Substitutions in a nanobody designed against a DUF3253 domain protein

The target was a DUF3253 domain-containing protein from Alphaproteobacteria.

Target sequence: MSKASYVKRVVMTHDTEETEEPVIDPIAQSILDTLADGSALTVEQMAKVIGEQRKKPKDGPQLWRKYMQAVKQQAMHLGKTGKIEIVHKGVVVDPDNFKGRVHLHLKK

Starting nanobody, numbered sequentially along the chain: QVQLQESGGGLVQAGGSLRLSCAASGNISDLFSMGWYRQAPGKEREFVAGITRFFTKYADSVKGRFTISRDNAKNTVYLQMNSLKPEDTAVYYCAARSVTSPYRYWGQGTQVTVSS

Predicted structure:
């Protein structure tokens, strides 16, 4: 189904008690959507893309900095669940323990 | 709705250069990225280069040979391709993404053929 359907699943439905379908974090979904074309991005580049997607008229050019930690956390989760690879200097690294400038790309 | 029109493809000898252009028109106010993909016969479409207001990105196979740039006044993105090799032969597609949509817009493609 379209990406819009999972956003609606974050909102409680009124027909039943809360249920049940797994909800992907919106930032994790943005990472996957951005990487779907086969490109690789650093954490900083990804934060800039996500900042642009969420930017409001009053936000300044440094908004992406506020997304850096969230992107790192979601990249960890996506790496641990086998959705992406985290690469440092050409080598796939442990998603739970990485430092320095890394690139993110979809796991092939 | 966004329309993308590529131009500049053609036949060139190995070692030569070409410059591709992609002009965007229509409802373009929400575009935040543009880029180039290519598809060789019998292969999957692959990323070549992309540009946003913050950075450029290149596939490893083209780094140092290809340069992406943008003319914001004309809403046009360029791909300067230098030191062309026969393996660069492909249909090159322009692509764009909007801030508000997960959908990617595609051009019709332009053929680049590099002969030895």
């Amino acid at each position: 189904m379209s990406k819009a359907s999972y956003v609606k699943r974050v909102v409680m439905t009124h027909d039943t008690e809360e249920t049940e379908e797994p909800v992907i974090d919106p930032i994790a979904q943005s990472i996957l959507d951005t990487l779907a074309d086969g490109s690789a991005l650093t954490v900083e580049q990804m934060a800039k893309v996500i900042g642009e997607q969420r930017k409001k008229p009053k936000d300044g050019p440094q908004l992406w900095r506020k997304y850096m930690q969230a992107v790192k956390q979601q990249a960890m989760h996506l790496g641990k669940t086998g959705k992406i690879e985290i690469v440092h200097k050409g080598v796939v690294v442990d998603p739970d323990n990485f430092k320095g400038r890394v690139h993110l790309h979809l796991k092939k | 709705q966004v329309q993308l029109q590529e131009s500049g493809g053609g036949l060139v000898q190995a070692g030569g250069s070409l410059r591709l252009s992609c002009a965007a028109s229509g409802n373009i106010s929400d575009l935040f990225s543009m880029g180039w993909y290519r598809q060789a016969p019998g292969k999957e479409r692959e990323f070549v280069a992309g540009i946003t207001r913050f950075f450029t990105k290149y596939a490893d196979s083209v780094k140092g040979r290809f340069t992406i740039s943008r003319d914001n006044a004309k809403n046009t993105v360029y791909l300067q391709m230098n030191s062309l090799k026969p393996e660069d032969t492909a249909v090159y597609y322009c692509a764009a993404r909007s801030v508000t949509s997960p959908y990617r817009y595609w051009g019709q493609g332009t053929q680049v053929t590099v002969s030895s």

Every structure and binding outcome here came from computation, not experiment.

Incorporating F32R in the first step was predicted to reduce affinity. In the starting design, which served as the template (the best design so far), F32 of CDR1 lay against target V49 and E52. With arginine there, the model found no reliable binding position. A positive charge near E52 might look attractive, but it probably could not replace a hydrophobic ring resting on valine. The template stayed as it was.

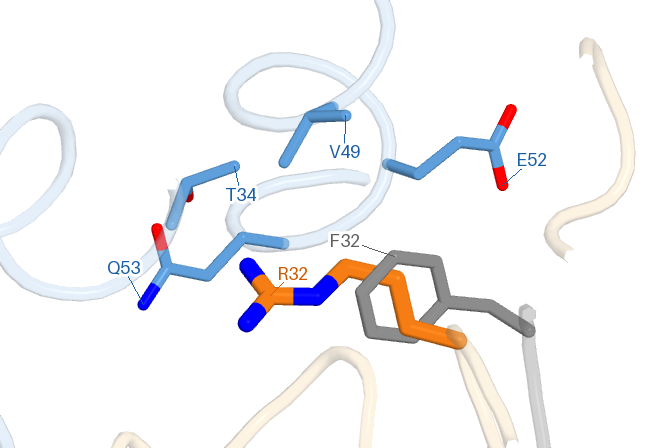
F32R near target V49 and E52, with the old side chain gray, the new one orange and target residues blue. Here and below, any dashes link polar atoms that lie close in one sampled model; the text goes by what most predictions agree on, which may be fewer bonds.

R97K and V99L were evaluated together in CDR3, and the computed verdict was a loss. R97 had only grazed target D33, T34 and Q53, while V99 rested on Q53. Both substitutions were conservative, yet the variant could not be placed with confidence. Neither could be blamed individually, and the pair was dropped.

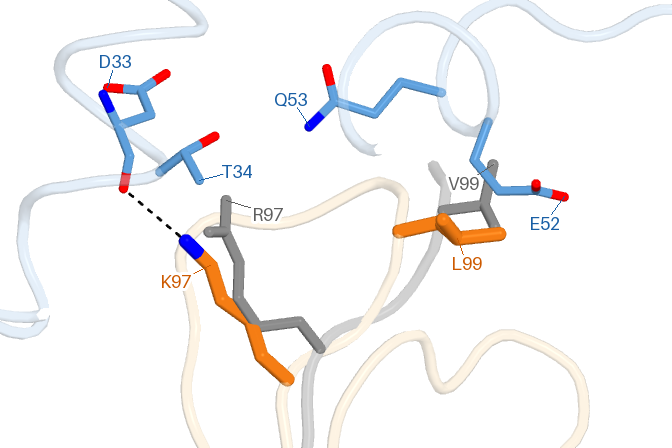
V99L and R97K near target D33, T34, E52 and Q53.

Once R97T, V99Y and P102G were made, the modelled interaction was undermined, and no dependable complex emerged. This step removed a positive charge near target D33, put a bulky ring where valine had met target Q53, and replaced a proline that had no consistent contact. Glycine may also have loosened CDR3, but these effects could not be separated.

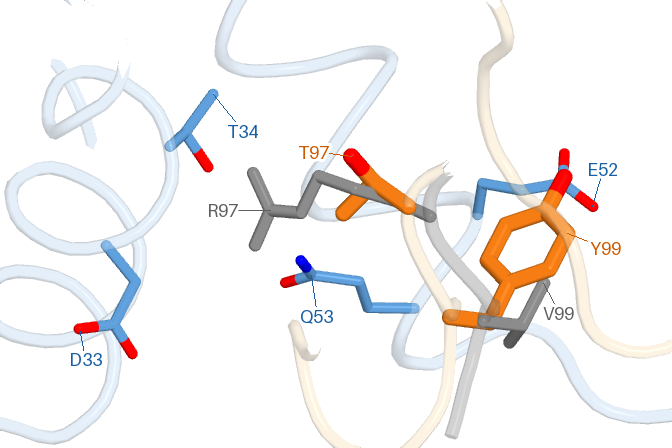
V99Y and R97T, overlaid on the earlier pose, near target D33, T34, E52 and Q53.

F32G, R53I and F55Y likely made the nanobody a looser binder than the template, by prediction. Glycine removed the ring that had covered target V49 and E52, and isoleucine could not reproduce the salt bridge from R53 in CDR2 to E52. Tyrosine added a hydroxyl where F55 had met target Q45 and V49. The binding position became uncertain, and all three were discarded.

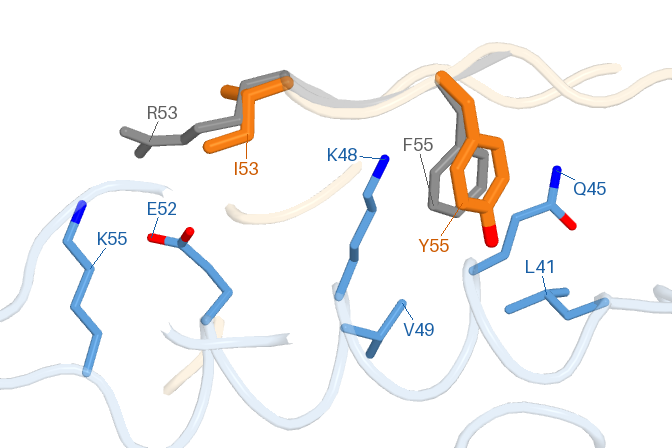
F55Y and R53I, overlaid on the earlier pose, near target Q45, V49, E52 and K55.

Incorporating R104Y was not expected to alter affinity appreciably. R104 in CDR3 had leaned on target D37, and tyrosine hydrogen-bonded to that residue instead. However, the nanobody shifted and V99 lost its contact with target Q53, so the gain and loss may have cancelled. The template kept its arginine.

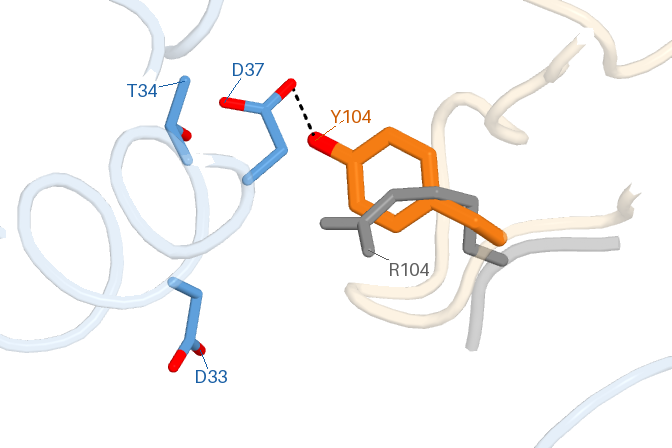
R104Y near target D33, T34 and D37.

For V99L with T100H, the computed verdict was a gain. Valine had touched only target Q53, whereas leucine reached E52 as well and made a backbone hydrogen bond to Q53. H100 also settled against Q53, where threonine had made no lasting contact. The larger side chains apparently covered this part of the target helix better, and the pair entered the template.

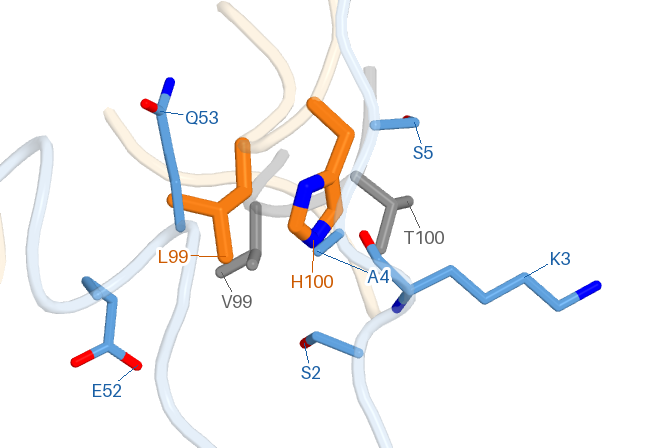
V99L and T100H near target E52, Q53 and residues S2 to S5.

Once H100L was made, the predicted interaction was weakened. Histidine had sat against target Q53, but leucine hardly reached it. A flat, polar ring probably suited the glutamine amide better than a branched hydrocarbon did. H100 was retained, and this single substitution suggested that it had contributed to the preceding gain.

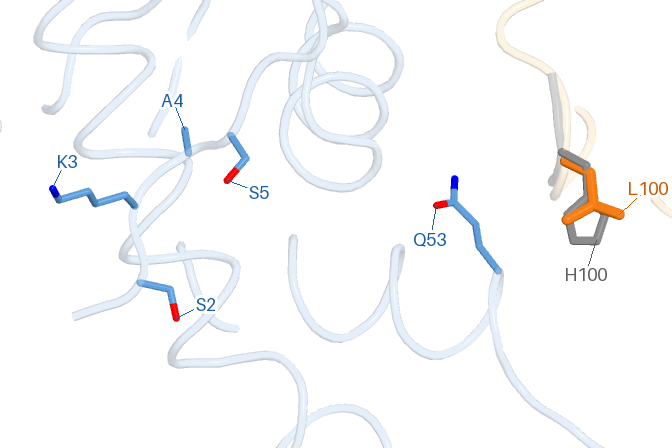
H100L near target Q53 and residues S2 to S5.

F32L with R97Y was predicted to give a much looser binder. In the current template, F32 rested on target V49, while R97 lay against target D33 and T34 and hydrogen-bonded to T34. The variant had no trustworthy binding position. Either the smaller hydrophobe or the loss of arginine beside an aspartate could have been responsible, and neither substitution was kept.

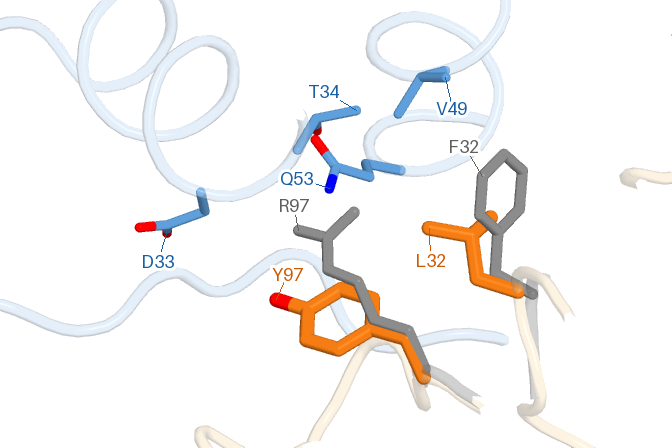
R97Y and F32L, overlaid on the earlier pose, near target D33, T34, V49 and Q53.

Incorporating F54L, R97K and P102R was expected to reduce affinity sharply. F54 in CDR2 had covered target K48 and E52, P102 had come to touch target D33, and R97 held its hydrogen bond to T34. The model could not settle on a complex, so the template was unchanged. R97K had now appeared in two losses, which hinted that charge alone could not replace arginine's reach and hydrogen-bonding geometry.

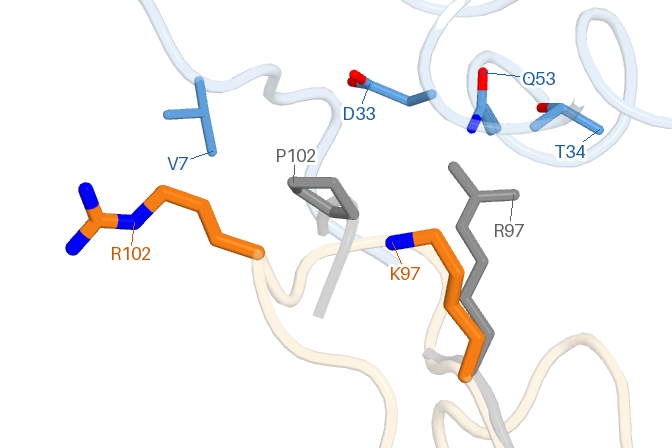
P102R and R97K, overlaid on the earlier pose, near target V7, D33, T34 and Q53.

S98G was evaluated alone, and the computed verdict was a gain. Neither serine nor glycine at this CDR3 position touched the target consistently, so the contacts did not explain the result. Glycine allows more backbone conformations and might have eased the loop between R97 and L99. It was carried forward.

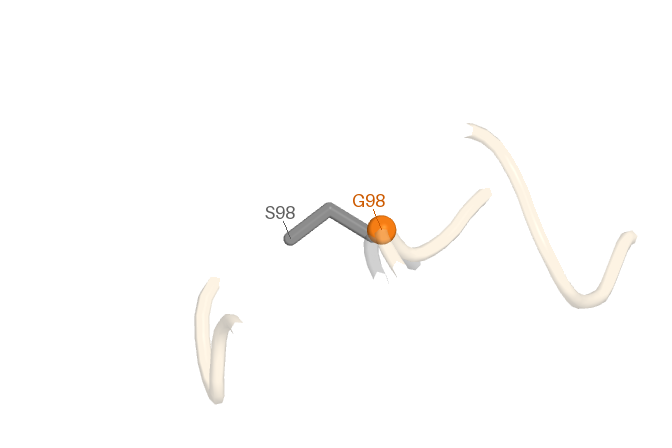
S98G, with no target residue close enough to be drawn.

Once F55L and T56Q were made in CDR2, the modelled interaction was severely undermined. F55 had spanned target L41, Q45 and V49, while T56 merely brushed Q45. No credible complex was found. Leucine may have been too small for that largely hydrophobic patch, although glutamine's part remained unknown. Both were set aside.

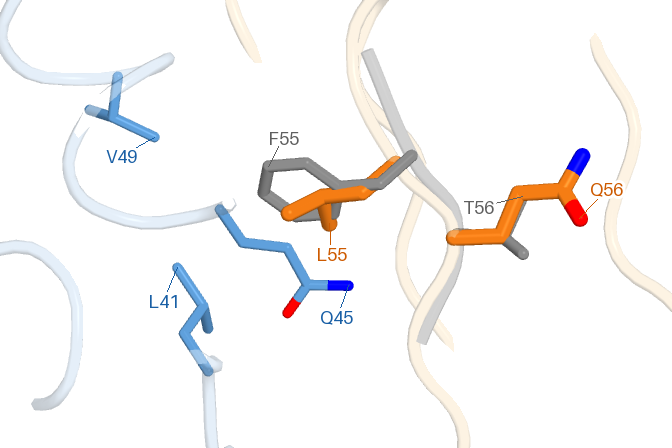
F55L and T56Q, overlaid on the earlier pose, near target L41, Q45 and V49.

F55Y, T56D and L99H likely made a far looser binder, according to the model. Y55 kept target L41 but lost Q45 and V49, and D56 made no stable contact. H99 still touched target E52 and Q53 and hydrogen-bonded to E52, but the backbone bond to Q53 disappeared.

The nanobody also moved. F54 picked up target V49, while F32 left E52 and framework residues Y37 and F47 came off target D37 and S39, respectively. The new contacts apparently could not offset such widespread losses, and the template stood.

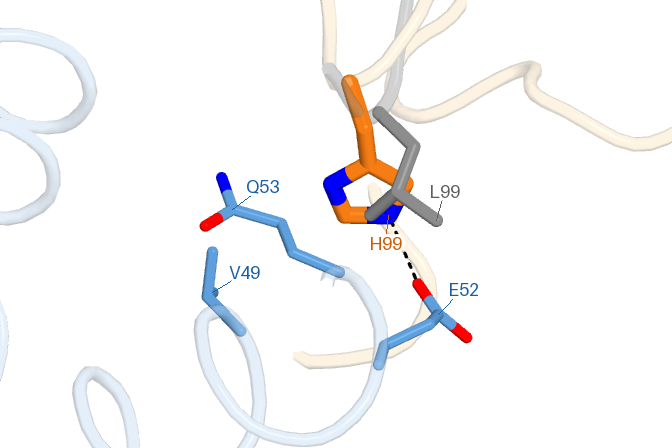
L99H near target V49, E52 and Q53.

Incorporating F54L alone was predicted to boost affinity. Leucine lay against target K48 and E52 just as phenylalanine had, so the contacts offered no clear reason. Perhaps it fitted the aliphatic stems of those side chains more comfortably. It joined the template, which suggested that its earlier loss had come from the substitutions accompanying it.

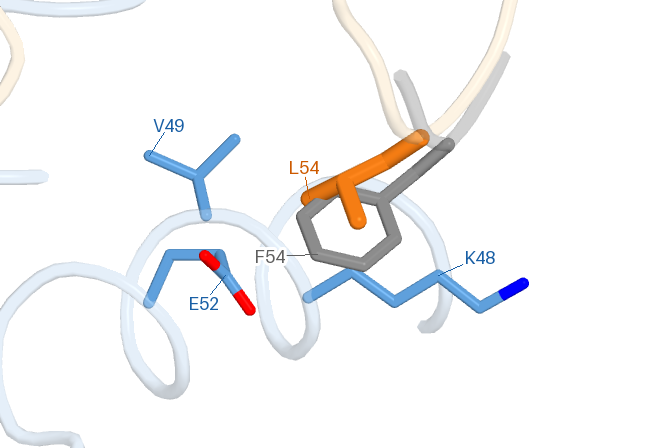
F54L near target K48, V49 and E52.

For F55V with R104I, the computed verdict was a heavy loss. F55 had rested on target Q45 and V49. R104 by now formed a salt bridge with target D37 and hydrogen-bonded to the backbone of D33 and T34. Valine offered much less surface, and isoleucine's side chain could make none of those polar bonds. The variant could not be positioned reliably and was dropped.

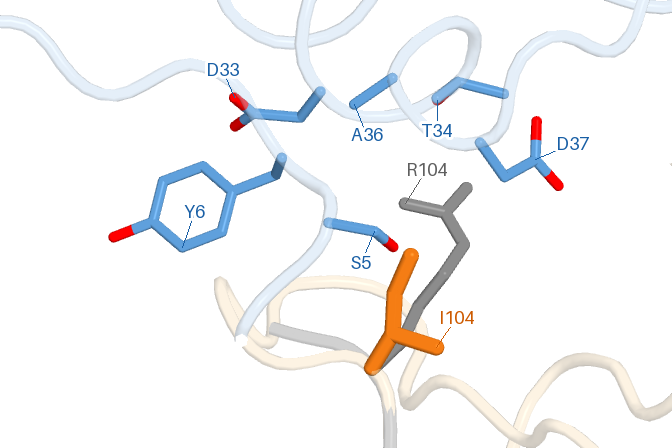
R104I, overlaid on the earlier pose, near target D33, T34, A36 and D37.

Once S33R, K57D and P102R were made, the predicted interaction was greatly strengthened. In CDR1, S33 had made no regular contact, but R33 formed a salt bridge with target D37 and a hydrogen bond to S39. R102 kept proline's contact with target D33 and added a salt bridge to it. In CDR2, K57 had skimmed target A40 and Q45, whereas D57 lay against L41.

Framework F47 also gained target G38, although R97 lost its hydrogen bond to T34. Pairing arginines with the two target aspartates was a plausible explanation, but no substitution was tested alone. All three went into the template.

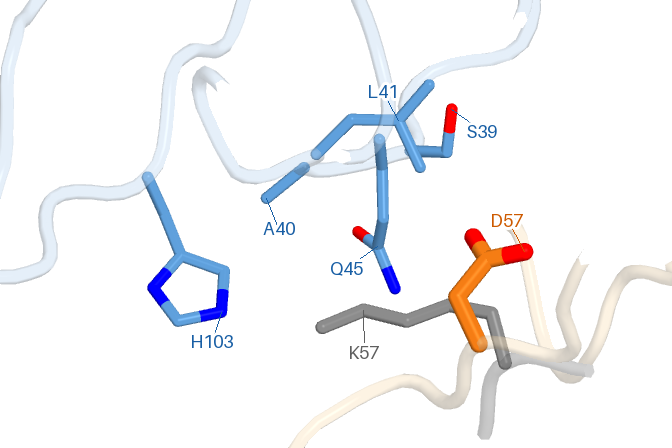
K57D near target S39, A40, L41 and Q45.

R97I was predicted to make the nanobody a looser binder. Arginine had rested on target D33, and isoleucine made no persistent contact. The effects spread: R33 lost its hydrogen bond to target S39, and L99 lost both its packing and its backbone bond with target Q53. R97 therefore seemed to support the surrounding interface, and it stayed.

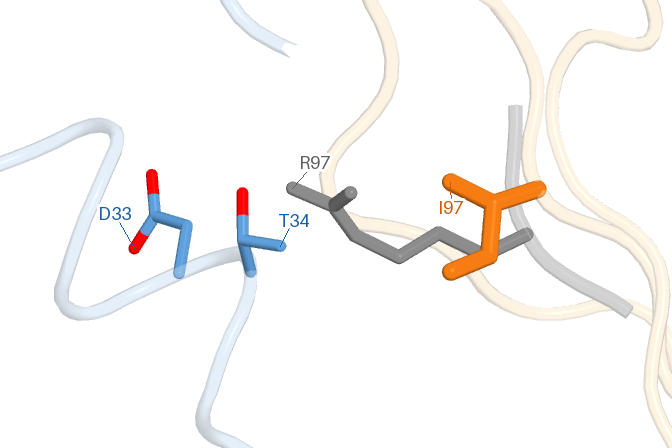
R97I near target D33 and T34.

Incorporating D57Y and L99V was expected to reduce affinity greatly. Y57 lay on target Q45 and V49, where aspartate had touched L41. V99 preserved the contacts with target Q53 but no longer reached E52. The nanobody shifted, costing F47 its contact with target G38 and R104 its bond to the D33 backbone. Tyrosine may have crowded the patch used by F55, though the shorter valine could also have mattered. Neither was adopted.

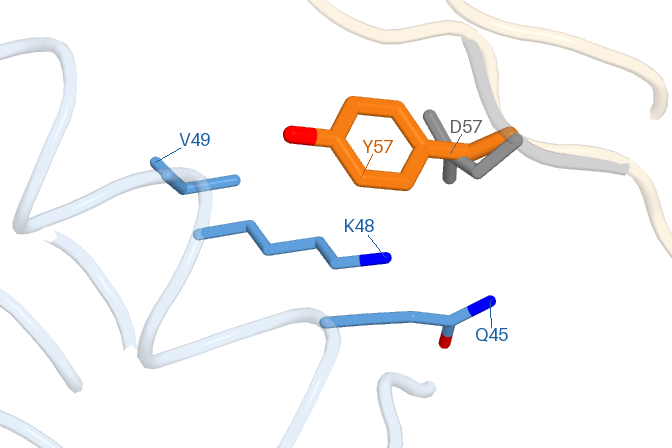
D57Y near target Q45, K48 and V49, with the old binder overlaid on the new pose.

F32W, R33M and R53H were evaluated together, and the computed verdict was a large loss. Tryptophan preserved the contacts with target V49 and E52. Methionine gave up the bonds to target D37 and S39 and only grazed L41, while histidine replaced the E52 salt bridge with a hydrogen bond and packing.

As the nanobody shifted, R97 moved from target D33 to T34, F47 left target G38, and D57 left target L41. Losing the salt bridges was a likely cause, though it was not isolated. The template was retained.

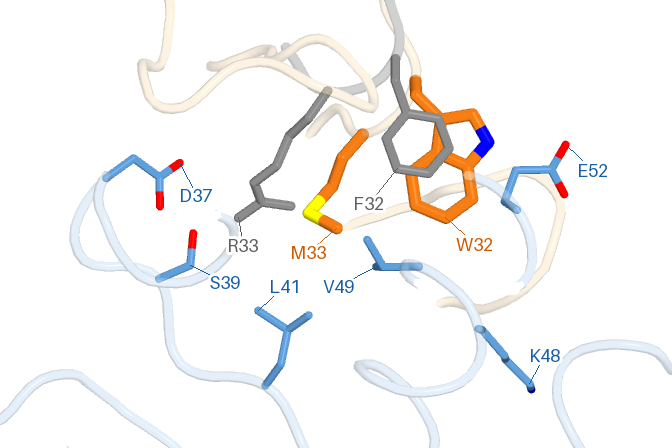
F32W and R33M near target D37, S39, L41, V49 and E52.

Once F32R, R33F and R53Y were made, the modelled interaction was badly undermined, with no convincing complex. Aromatic rings replaced the arginines that had paired with target D37 and E52, and a charge replaced the ring on target V49. Each substitution plausibly mismatched its surroundings, and none was kept.

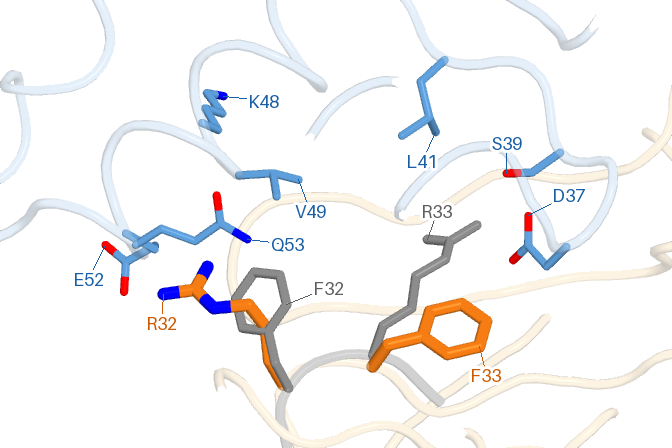
F32R and R33F, overlaid on the earlier pose, near target D37, S39, V49 and E52.

The best design overall carried S33R, F54L, K57D, S98G, V99L, T100H and P102R. It was predicted to bind far better than the starting nanobody, with a confidently modelled interface.

Final sequence: QVQLQESGGGLVQAGGSLRLSCAASGNISDLFRMGWYRQAPGKEREFVAGITRLFTDYADSVKGRFTISRDNAKNTVYLQMNSLKPEDTAVYYCAARGLHSRYRYWGQGTQVTVSS

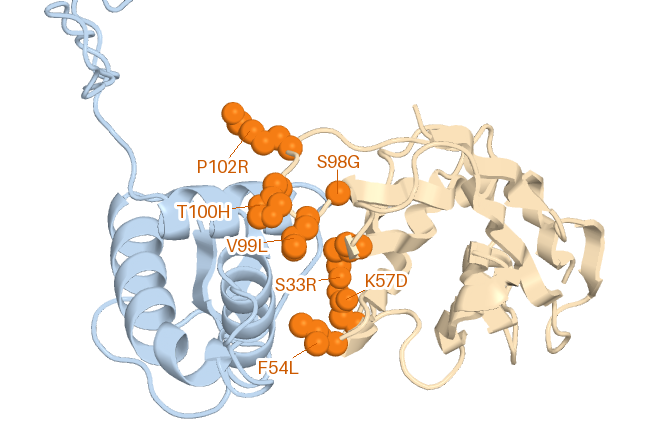
The final complex, with the target pale blue, the binder pale orange and side chains that differ from the start as orange spheres.

For this target, the predictions favored arginines facing the acidic residues: binder R33 at target D37, R102 at D33 and R53 at E52. Binder R97 lay against D33, and R104 bonded to the target backbone at D33 and T34, although tyrosine at 104 had been neutral early on. Framework Y37 and F47 held the target loop from D37 to S39.

They also favored binder F32 and F55 over the patch around target V49, with L54 on K48 and E52 and D57 beside L41. In CDR3, the preferred arrangement was glycine at 98, leucine at 99 and histidine at 100, with the last two covering target Q53.

The clearest things to avoid, each predicted to weaken binding on its own, were arginine at binder position 32, isoleucine at 97 and leucine at 100. Every variant that replaced F32, R33, R53, F55 or R97 fared worse, but the evidence for R33, R53 and F55 came only from combined substitutions and was correspondingly less certain.